# Reading the interface between a minibinder and AcpXL

The surface that this minibinder covers on the acyl carrier protein AcpXL, from Alphaproteobacteria, is mostly helical. It offers a patch of methionine, leucine, valine and alanine side chains, bordered by polar groups and short stretches of loop.

Target sequence: MRSAHKFKVYDFTETVPGDSDTPAREQVVAEIVQRLEPFRVDSRPVVGATVITKDLNIDSLAVMDMVMELEDRFDISIPLNDVAEIHTVDELADAVLRKIGGH

Starting binder, 79 residues: SIEERKKRGFEEDKDAFIKYHSALSPKMGKFLEENKEEIDKMDAYEFIDFLEYLIREKGLLGEKDFEKYKREILDIINN

This is the structural model for those sequences.
């Protein structure tokens, strides 16, 4: 390969002190994806756009079990009214982040 | 009124429970649809008793789910 195209990753190692109290959105998404892996139907990865109950072999009771695990993990409460309107991994991550911010 | 707000809040929570589990939990959903008219008439304490019945007599709900839903309902009607 005769490419001068070197992909440069910006260095983020110089972090600002005091930025550790709120988890990054990517961390929340990763923790949700990890908990959903046992319910994967085929080789397609679980991603933010995954529709939890349609794309995975999981029902609403198992989703609520996972939600309660996330509540314990992040010390938050996600009411059933909020869960009932959540369809994708991204939407669940956003709800988790909102509750962390309103905790 | 405050009491009207609490009643509306409970009814919304009950409707969310029915909507979410009826559509997405086949065994529970069938049971909820078969008993829809009776469930619709329940007040908050009757509905909490019904959730406990789902655990004890039908095995359709887990104890952690029950505790979460009971707490949410009581918070609605007491606040």
């Amino acid at each position: 390969m005769r490419s001068a195209h070197k992909f440069k990753v910006y260095d983020f190692t110089e972090t600002v002190p005091g930025d550790s109290d709120t988890p990054a959105r990517e961390q929340v998404v990763a923790e949700i994806v990890q908990r959903l892996e046992p319910f994967r139907v085929d080789s397609r990865p679980v991603v933010g756009a995954t529709v939890i109950t349609k794309d995975l072999n999981i029902d609403s009771l198992a989703v609520m079990d996972m939600v309660m695990e996330l509540e314990d993990r992040f010390d938050i409460s996600i009411p059933l009214n909020d869960v009932a309107e959540i369809h994708t991994v991204d939407e669940l991550a956003d709800a988790v982040l909102r509750k962390i911010g309103g905790h | 009124s405050i009491e009207e707000r609490k009643k509306r809040g409970f009814e919304e929570d009950k409707d969310a429970f029915i909507k979410y589990h009826s559509a997405l939990s086949p065994k529970m959903g069938k049971f909820l649809e078969e008993n829809k008219e009776e469930i619709d008439k329940m007040d908050a304490y009757e509905f909490i008793d019904f959730l406990e019945y789902l655990i004890r007599e039908k095995g359709l709900l887990g104890e952690k789910d029950f505790e979460k839903y009971k707490r949410e309902i009581l918070d609605i009607i007491n606040n």

The target's nonpolar patch includes V63, M64, M68, L80, V83 and A84. Nearby lie its polar S60 and N81, its acidic E71 and E85, and a loop at I78 and P79. The binder meets this surface mainly with helices 1 and 4.

All the complexes described here are computer models, and every outcome is a prediction drawn from them rather than a measurement. Each trial alters the current lead, meaning the best design so far, and is compared with it. The starting binder is the first lead.

## Trial 1: E72Y

Consider E72Y. Relative to the current lead, the predicted affinity is lowered. Binder E72, on helix 4, rests against target P79 and hydrogen bonds to the backbone of target L80. The tyrosine variant has no reliable modelled pose, plausibly because a bulky ring cannot meet that backbone as a carboxylate does. E72 stays.

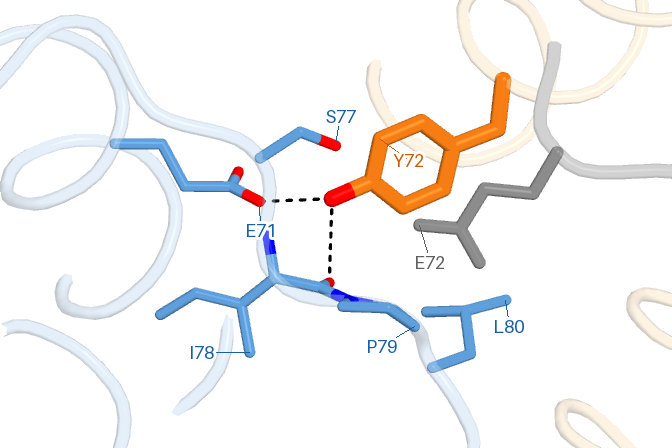
E72Y beside target E71, P79 and L80, with the old side chain in gray, the new one in orange and target residues in blue. Each close-up shows one of several predicted models, with close polar atoms joined by dashes; some don't hold up in repeat predictions, and the text doesn't count them.

## Trial 2: H21S

H21S is predicted to disfavor complex formation. Binder H21, on helix 1, both touches target S60 and hydrogen bonds to it. Serine can also form hydrogen bonds but may be too short to span this gap, although the variant's placement is too uncertain to confirm that. The lead keeps H21.

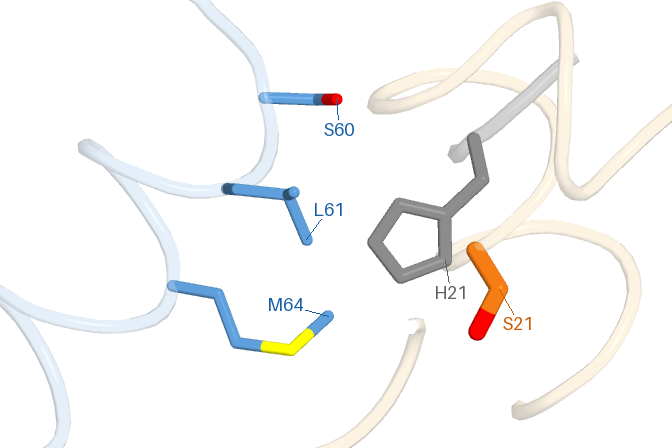
H21S with target S60, L61 and M64.

## Trial 3: Y69F

With Y69F present, the binder's hold on the target is expected to loosen. Binder Y69, on helix 4, lies against target M64 and L80. Phenylalanine lacks only the hydroxyl, yet the variant cannot be placed with confidence. The packing contacts do not explain this sensitivity, and the change is dropped.

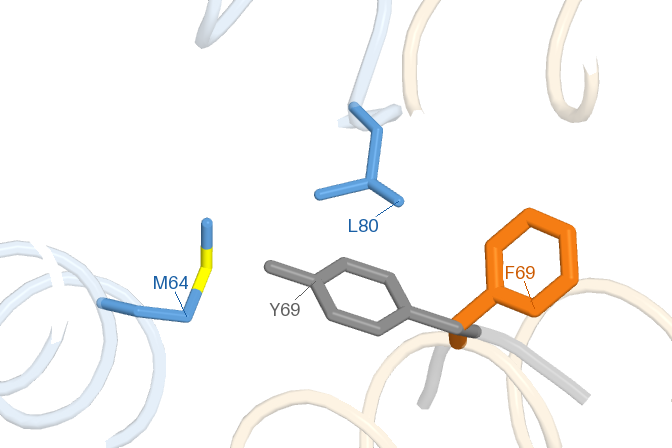
Y69F with target M64 and L80.

## Trial 4: H21V and K68W

Consider H21V together with K68W. Predicted affinity falls below that of the current lead. Binder K68, on helix 4, lays its carbon chain along target M64 and M68, forms a salt bridge with target E71 and hydrogen bonds to the backbone of target I78. Tryptophan lacks the charge, and valine cannot reproduce the hydrogen bond from H21 to target S60. No dependable pose emerges, and either loss could matter. Neither change is kept.

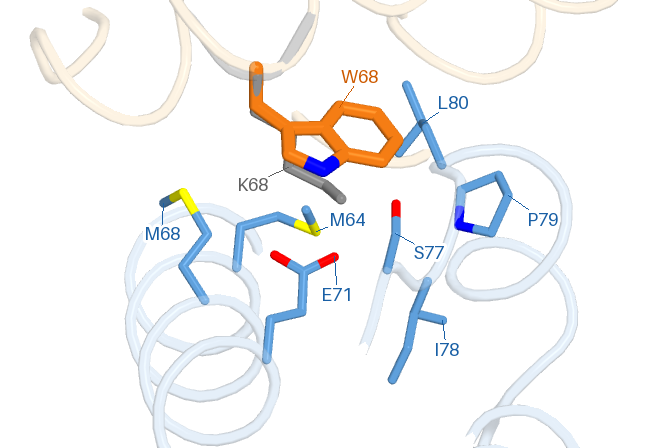
K68W laid onto the earlier design's pose, near target M64, M68, E71 and I78.

## Trial 5: D13S

In the models, D13S disfavors complex formation. Binder D13 sits on helix 1 and only grazes target L80 and N81. Such light contact does not account for the decline, and the serine variant's position on the target is unresolved. The lead is unchanged.

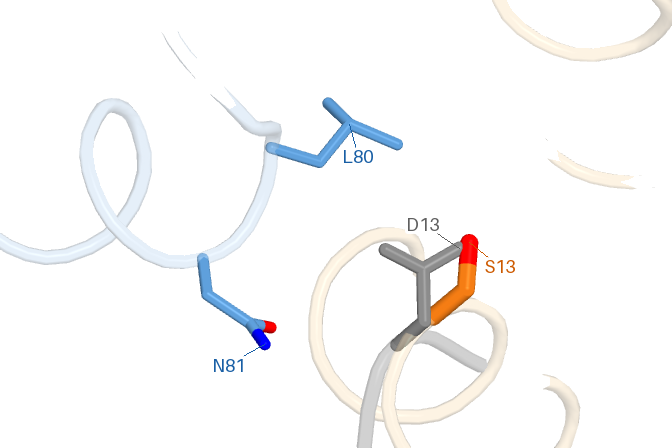
D13S with target L80 and N81.

## Trial 6: Y20N and Y69V

When Y20N and Y69V are both present, the predicted hold loosens. Binder Y20, on helix 1, covers target S60, M64, V83 and A84, while Y69 meets target M64 and L80. Exchanging two rings for small side chains probably strips packing from the nonpolar patch. The variant has no trustworthy pose, and both changes are discarded without their effects being separated.

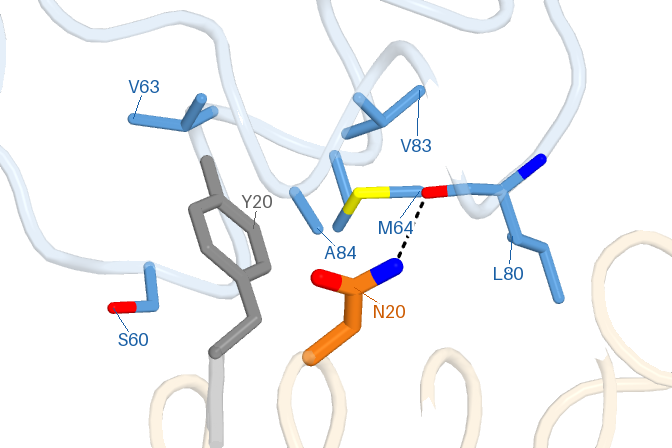
Y20N with target S60, V63, M64, L80, V83 and A84.

## Trial 7: E72F

Consider E72F. Compared with the current lead, computed affinity is lowered. Phenylalanine has no polar group to replace the glutamate's hydrogen bond to the target L80 backbone. As with tyrosine, the binding arrangement is uncertain, suggesting that a ring beside target P79 is poor compensation. E72 remains.

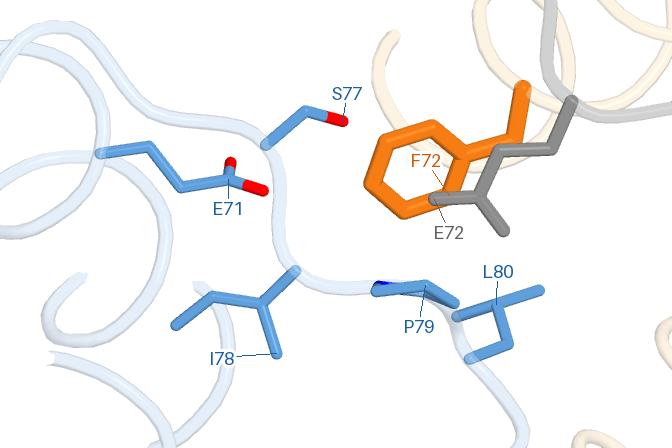
E72F near target E71 and the stretch from S77 to L80.

## Trial 8: Y20F

Y20F is predicted to favor complex formation strongly. Binder F20 retains the tyrosine's contacts with target S60, M64, V83 and A84 and adds target V63 and L80. Nearby, binder L24 gains contact with target D59. A hydroxyl is costly to bury without a partner, so removing it may let the ring settle more fully among nonpolar side chains. This variant becomes the current lead.

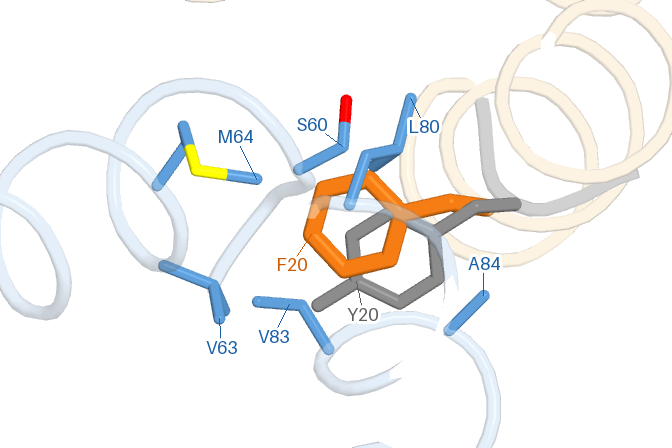
Y20F among target S60, V63, M64, L80, V83 and A84.

## Trial 9: K64F

With K64F in place, the binder's hold is expected to loosen greatly. Binder K64, on helix 4, leans on target M68. Phenylalanine often pairs well with methionine, but here the models find no convincing pose. The site may need lysine's flexibility or its charged tip, and the lead retains K64.

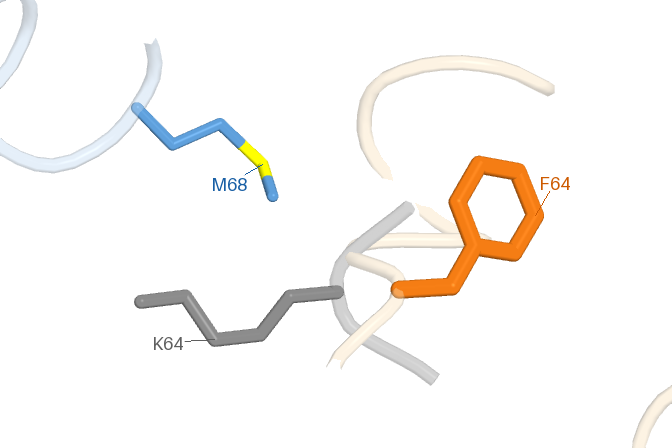
K64F laid onto the earlier design's pose, beside target M68.

## Trial 10: Y69L

Consider Y69L. Predicted affinity is lower than for the current lead. Leucine still touches target L80 but loses the tyrosine's contact with target M64. Since phenylalanine also falls short here, the position seems to prefer the whole tyrosine, ring and hydroxyl together. Y69 stays.

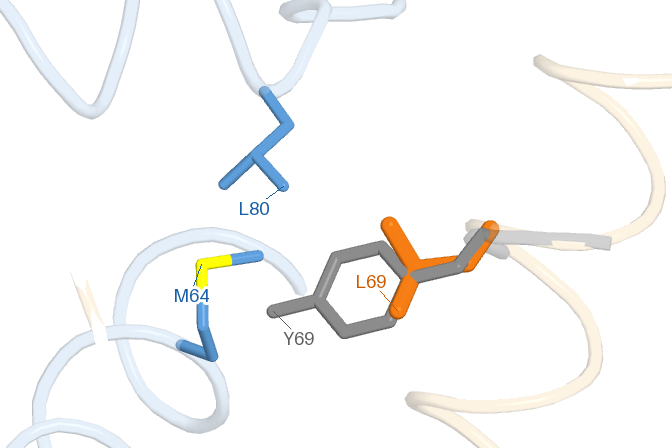
Y69L with target M64 and L80.

## Trial 11: E72L

E72L is predicted to disfavor complex formation strongly. Leucine could in principle rest on target P79, but its side chain cannot hydrogen bond to the target L80 backbone, and no reliable pose is found. Because leucine is close to glutamate in size, lost polarity now looks a better explanation than bulk alone. The change is dropped.

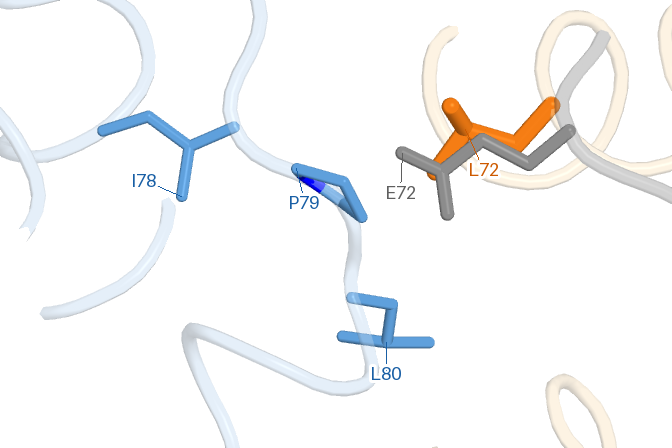
E72L with target I78, P79 and L80.

## Trial 12: K64M and D65F

Provided K64M and D65F are present, the modelled hold loosens sharply. In the lead, binder K64 contacts target M68, and binder D65 lies near the target's own D65. Removing that like-charge pairing might seem helpful, but the two changes also turn a charged stretch of helix 4 nonpolar. The pose is uncertain, and neither change can be blamed alone. Both are set aside.

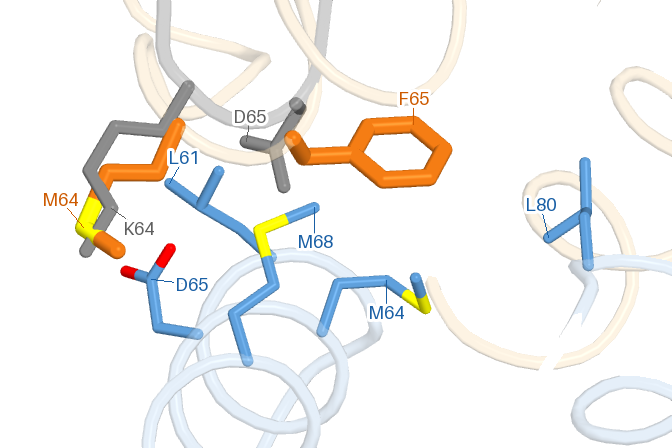
K64M and D65F with target L61, M64, D65, M68 and L80.

## Trial 13: L61K

Consider L61K in the binder. Predicted affinity falls far below that of the current lead. This loop leucine only brushes the target's L61, which is too little to explain so large an effect. Lysine might disturb the binder's own loop, but there is no dependable pose in which to check. The leucine is retained.

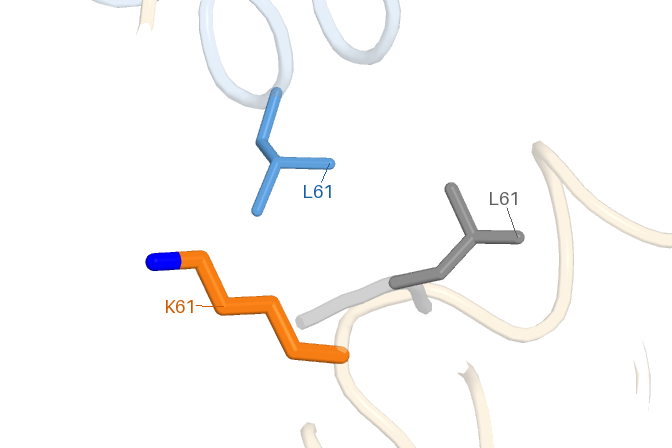
Binder L61K laid onto the earlier design's pose, near target L61.

## Trial 14: K68T and E72Y

Together, K68T and E72Y are predicted to disfavor complex formation strongly. Binder K68 and E72 hydrogen bond to the target backbone on either side of P79, and K68 also pairs with target E71. Short, neutral threonine and bulky tyrosine probably give up these links, though the variant cannot be positioned reliably. Neither change carries forward.

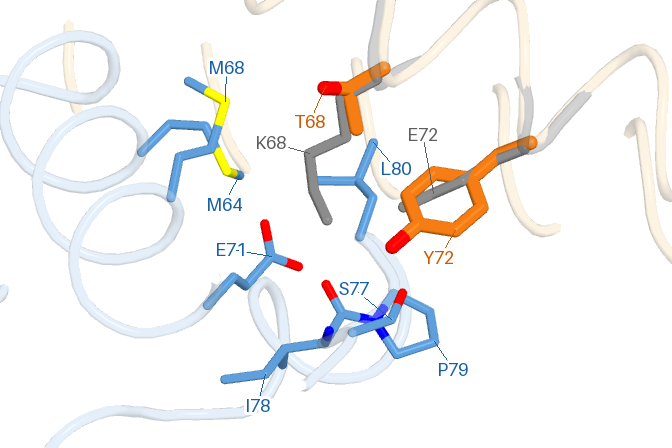
K68T and E72Y laid onto the earlier design's pose, near target M64, M68, E71, I78, P79 and L80.

## Trial 15: D13F

With D13F present, the binder's hold is expected to tighten greatly. Where aspartate only skims target L80 and N81, phenylalanine packs against L80. The gain comes despite the loss of a backbone hydrogen bond between binder L24 and target S60. Recall that serine also removes the charge but fares worse, so the benefit probably comes from added nonpolar surface. The current lead now carries D13F and Y20F.

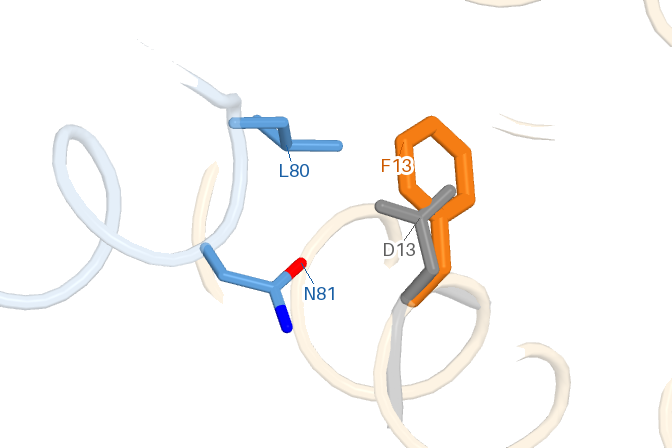
D13F with target L80 and N81.

## Trial 16: L24Q and E72W

Consider L24Q with E72W. Relative to the current lead, predicted affinity is greatly lowered. Binder L24, on helix 1, nestles against target T53, D59, S60 and V63. Glutamine makes that side chain polar, while tryptophan removes the carboxylate that meets the target L80 backbone. No clear pose results, and the cost of L24Q alone is unknown. Both changes are dropped.

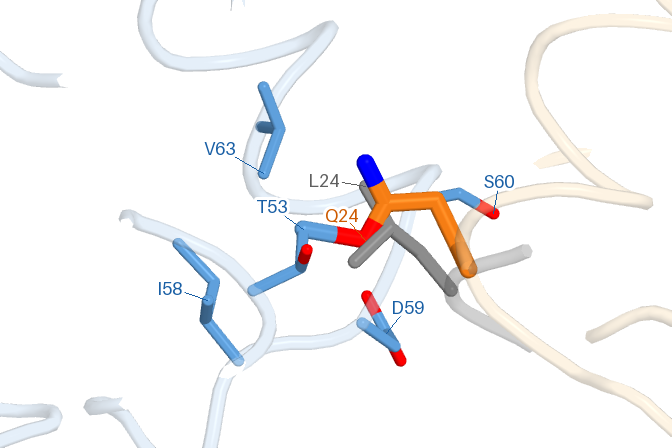
L24Q with target T53, I58, D59, S60 and V63.

## Trial 17: L60Y and G62T

L60Y and G62T together are predicted to favor complex formation. Both lie in a binder loop. Tyrosine, like the leucine before it, only grazes target L61, and position 62 has no consistent target contact before or after. The contacts therefore do not explain the gain. A stiffer loop is one possibility, but neither change can take the credit alone. Both join the current lead.

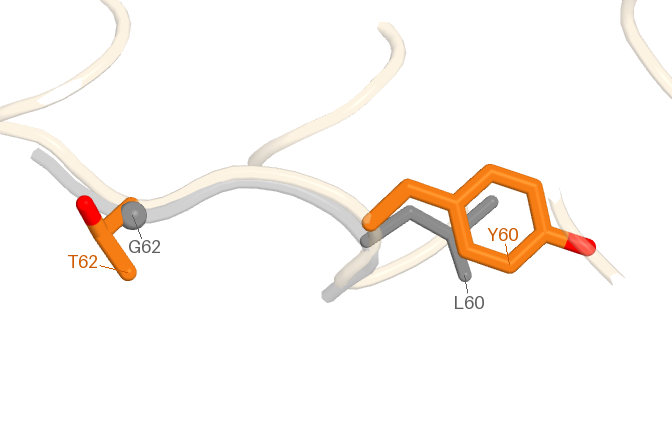
L60Y and G62T, with no target residue close enough to be drawn.

## Trial 18: F13N and E72M

Provided F13N and E72M are present, the predicted hold loosens greatly. Asparagine makes only glancing contact with target L80 and N81, giving up the ring's packing. Methionine touches target L80 but loses the glutamate's backbone hydrogen bond and its contact with target P79. Binder F17 also parts from target L80, and binder K68 loses its hydrogen bond to target I78, so the disruption extends beyond the altered positions. Neither change is kept.

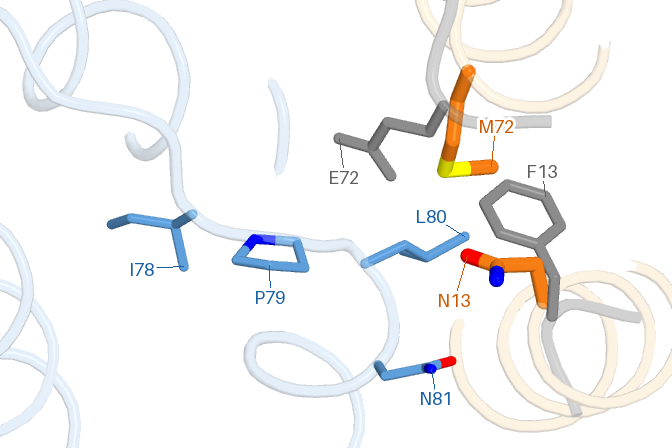
F13N and E72M with target I78, P79, L80 and N81.

## What AcpXL wants from a binder

The best design in this series carries D13F, Y20F, L60Y and G62T. Its predicted binding is far better than that of the starting binder, and its interface is modelled with confidence.

Final sequence: SIEERKKRGFEEFKDAFIKFHSALSPKMGKFLEENKEEIDKMDAYEFIDFLEYLIREKGYLTEKDFEKYKREILDIINN

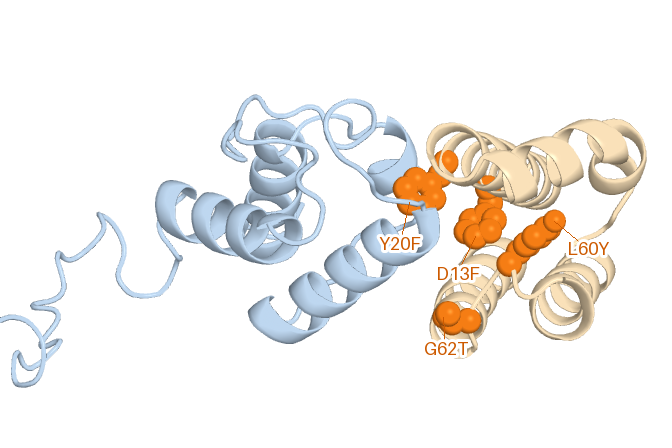
The whole final complex, with the target in pale blue, the binder in pale orange and side chains that differ from the start as orange spheres.

On helix 1, the predictions favor nonpolar rings: phenylalanine at binder position 20 against the target's central patch, and another at 13, joining F17 on target L80. They also favor keeping H21, which hydrogen bonds to target S60, as binder S25 does in the final model. Binder L24 packs alongside, and binder K19 forms a salt bridge with target E85, though neither is tested alone.

On helix 4, the predictions favor side chains that combine packing with a polar end. Binder K64 meets target M68, Y69 covers target M64 and L80, and E72 reaches the target L80 backbone. Binder K68 links to target E71 and I78, although it is only ever changed in combination. In the binder's loop, Y60 and T62 are favored as a pair, with L61 retained between them.

The models argue against serine at binder positions 13 and 21, a trimmed Y69, lysine at 61, and aromatic or nonpolar replacements for the charged interface residues of helix 4. Above all, they favor judging each site separately: removing a tyrosine hydroxyl greatly improves predicted binding at position 20 and weakens it at position 69.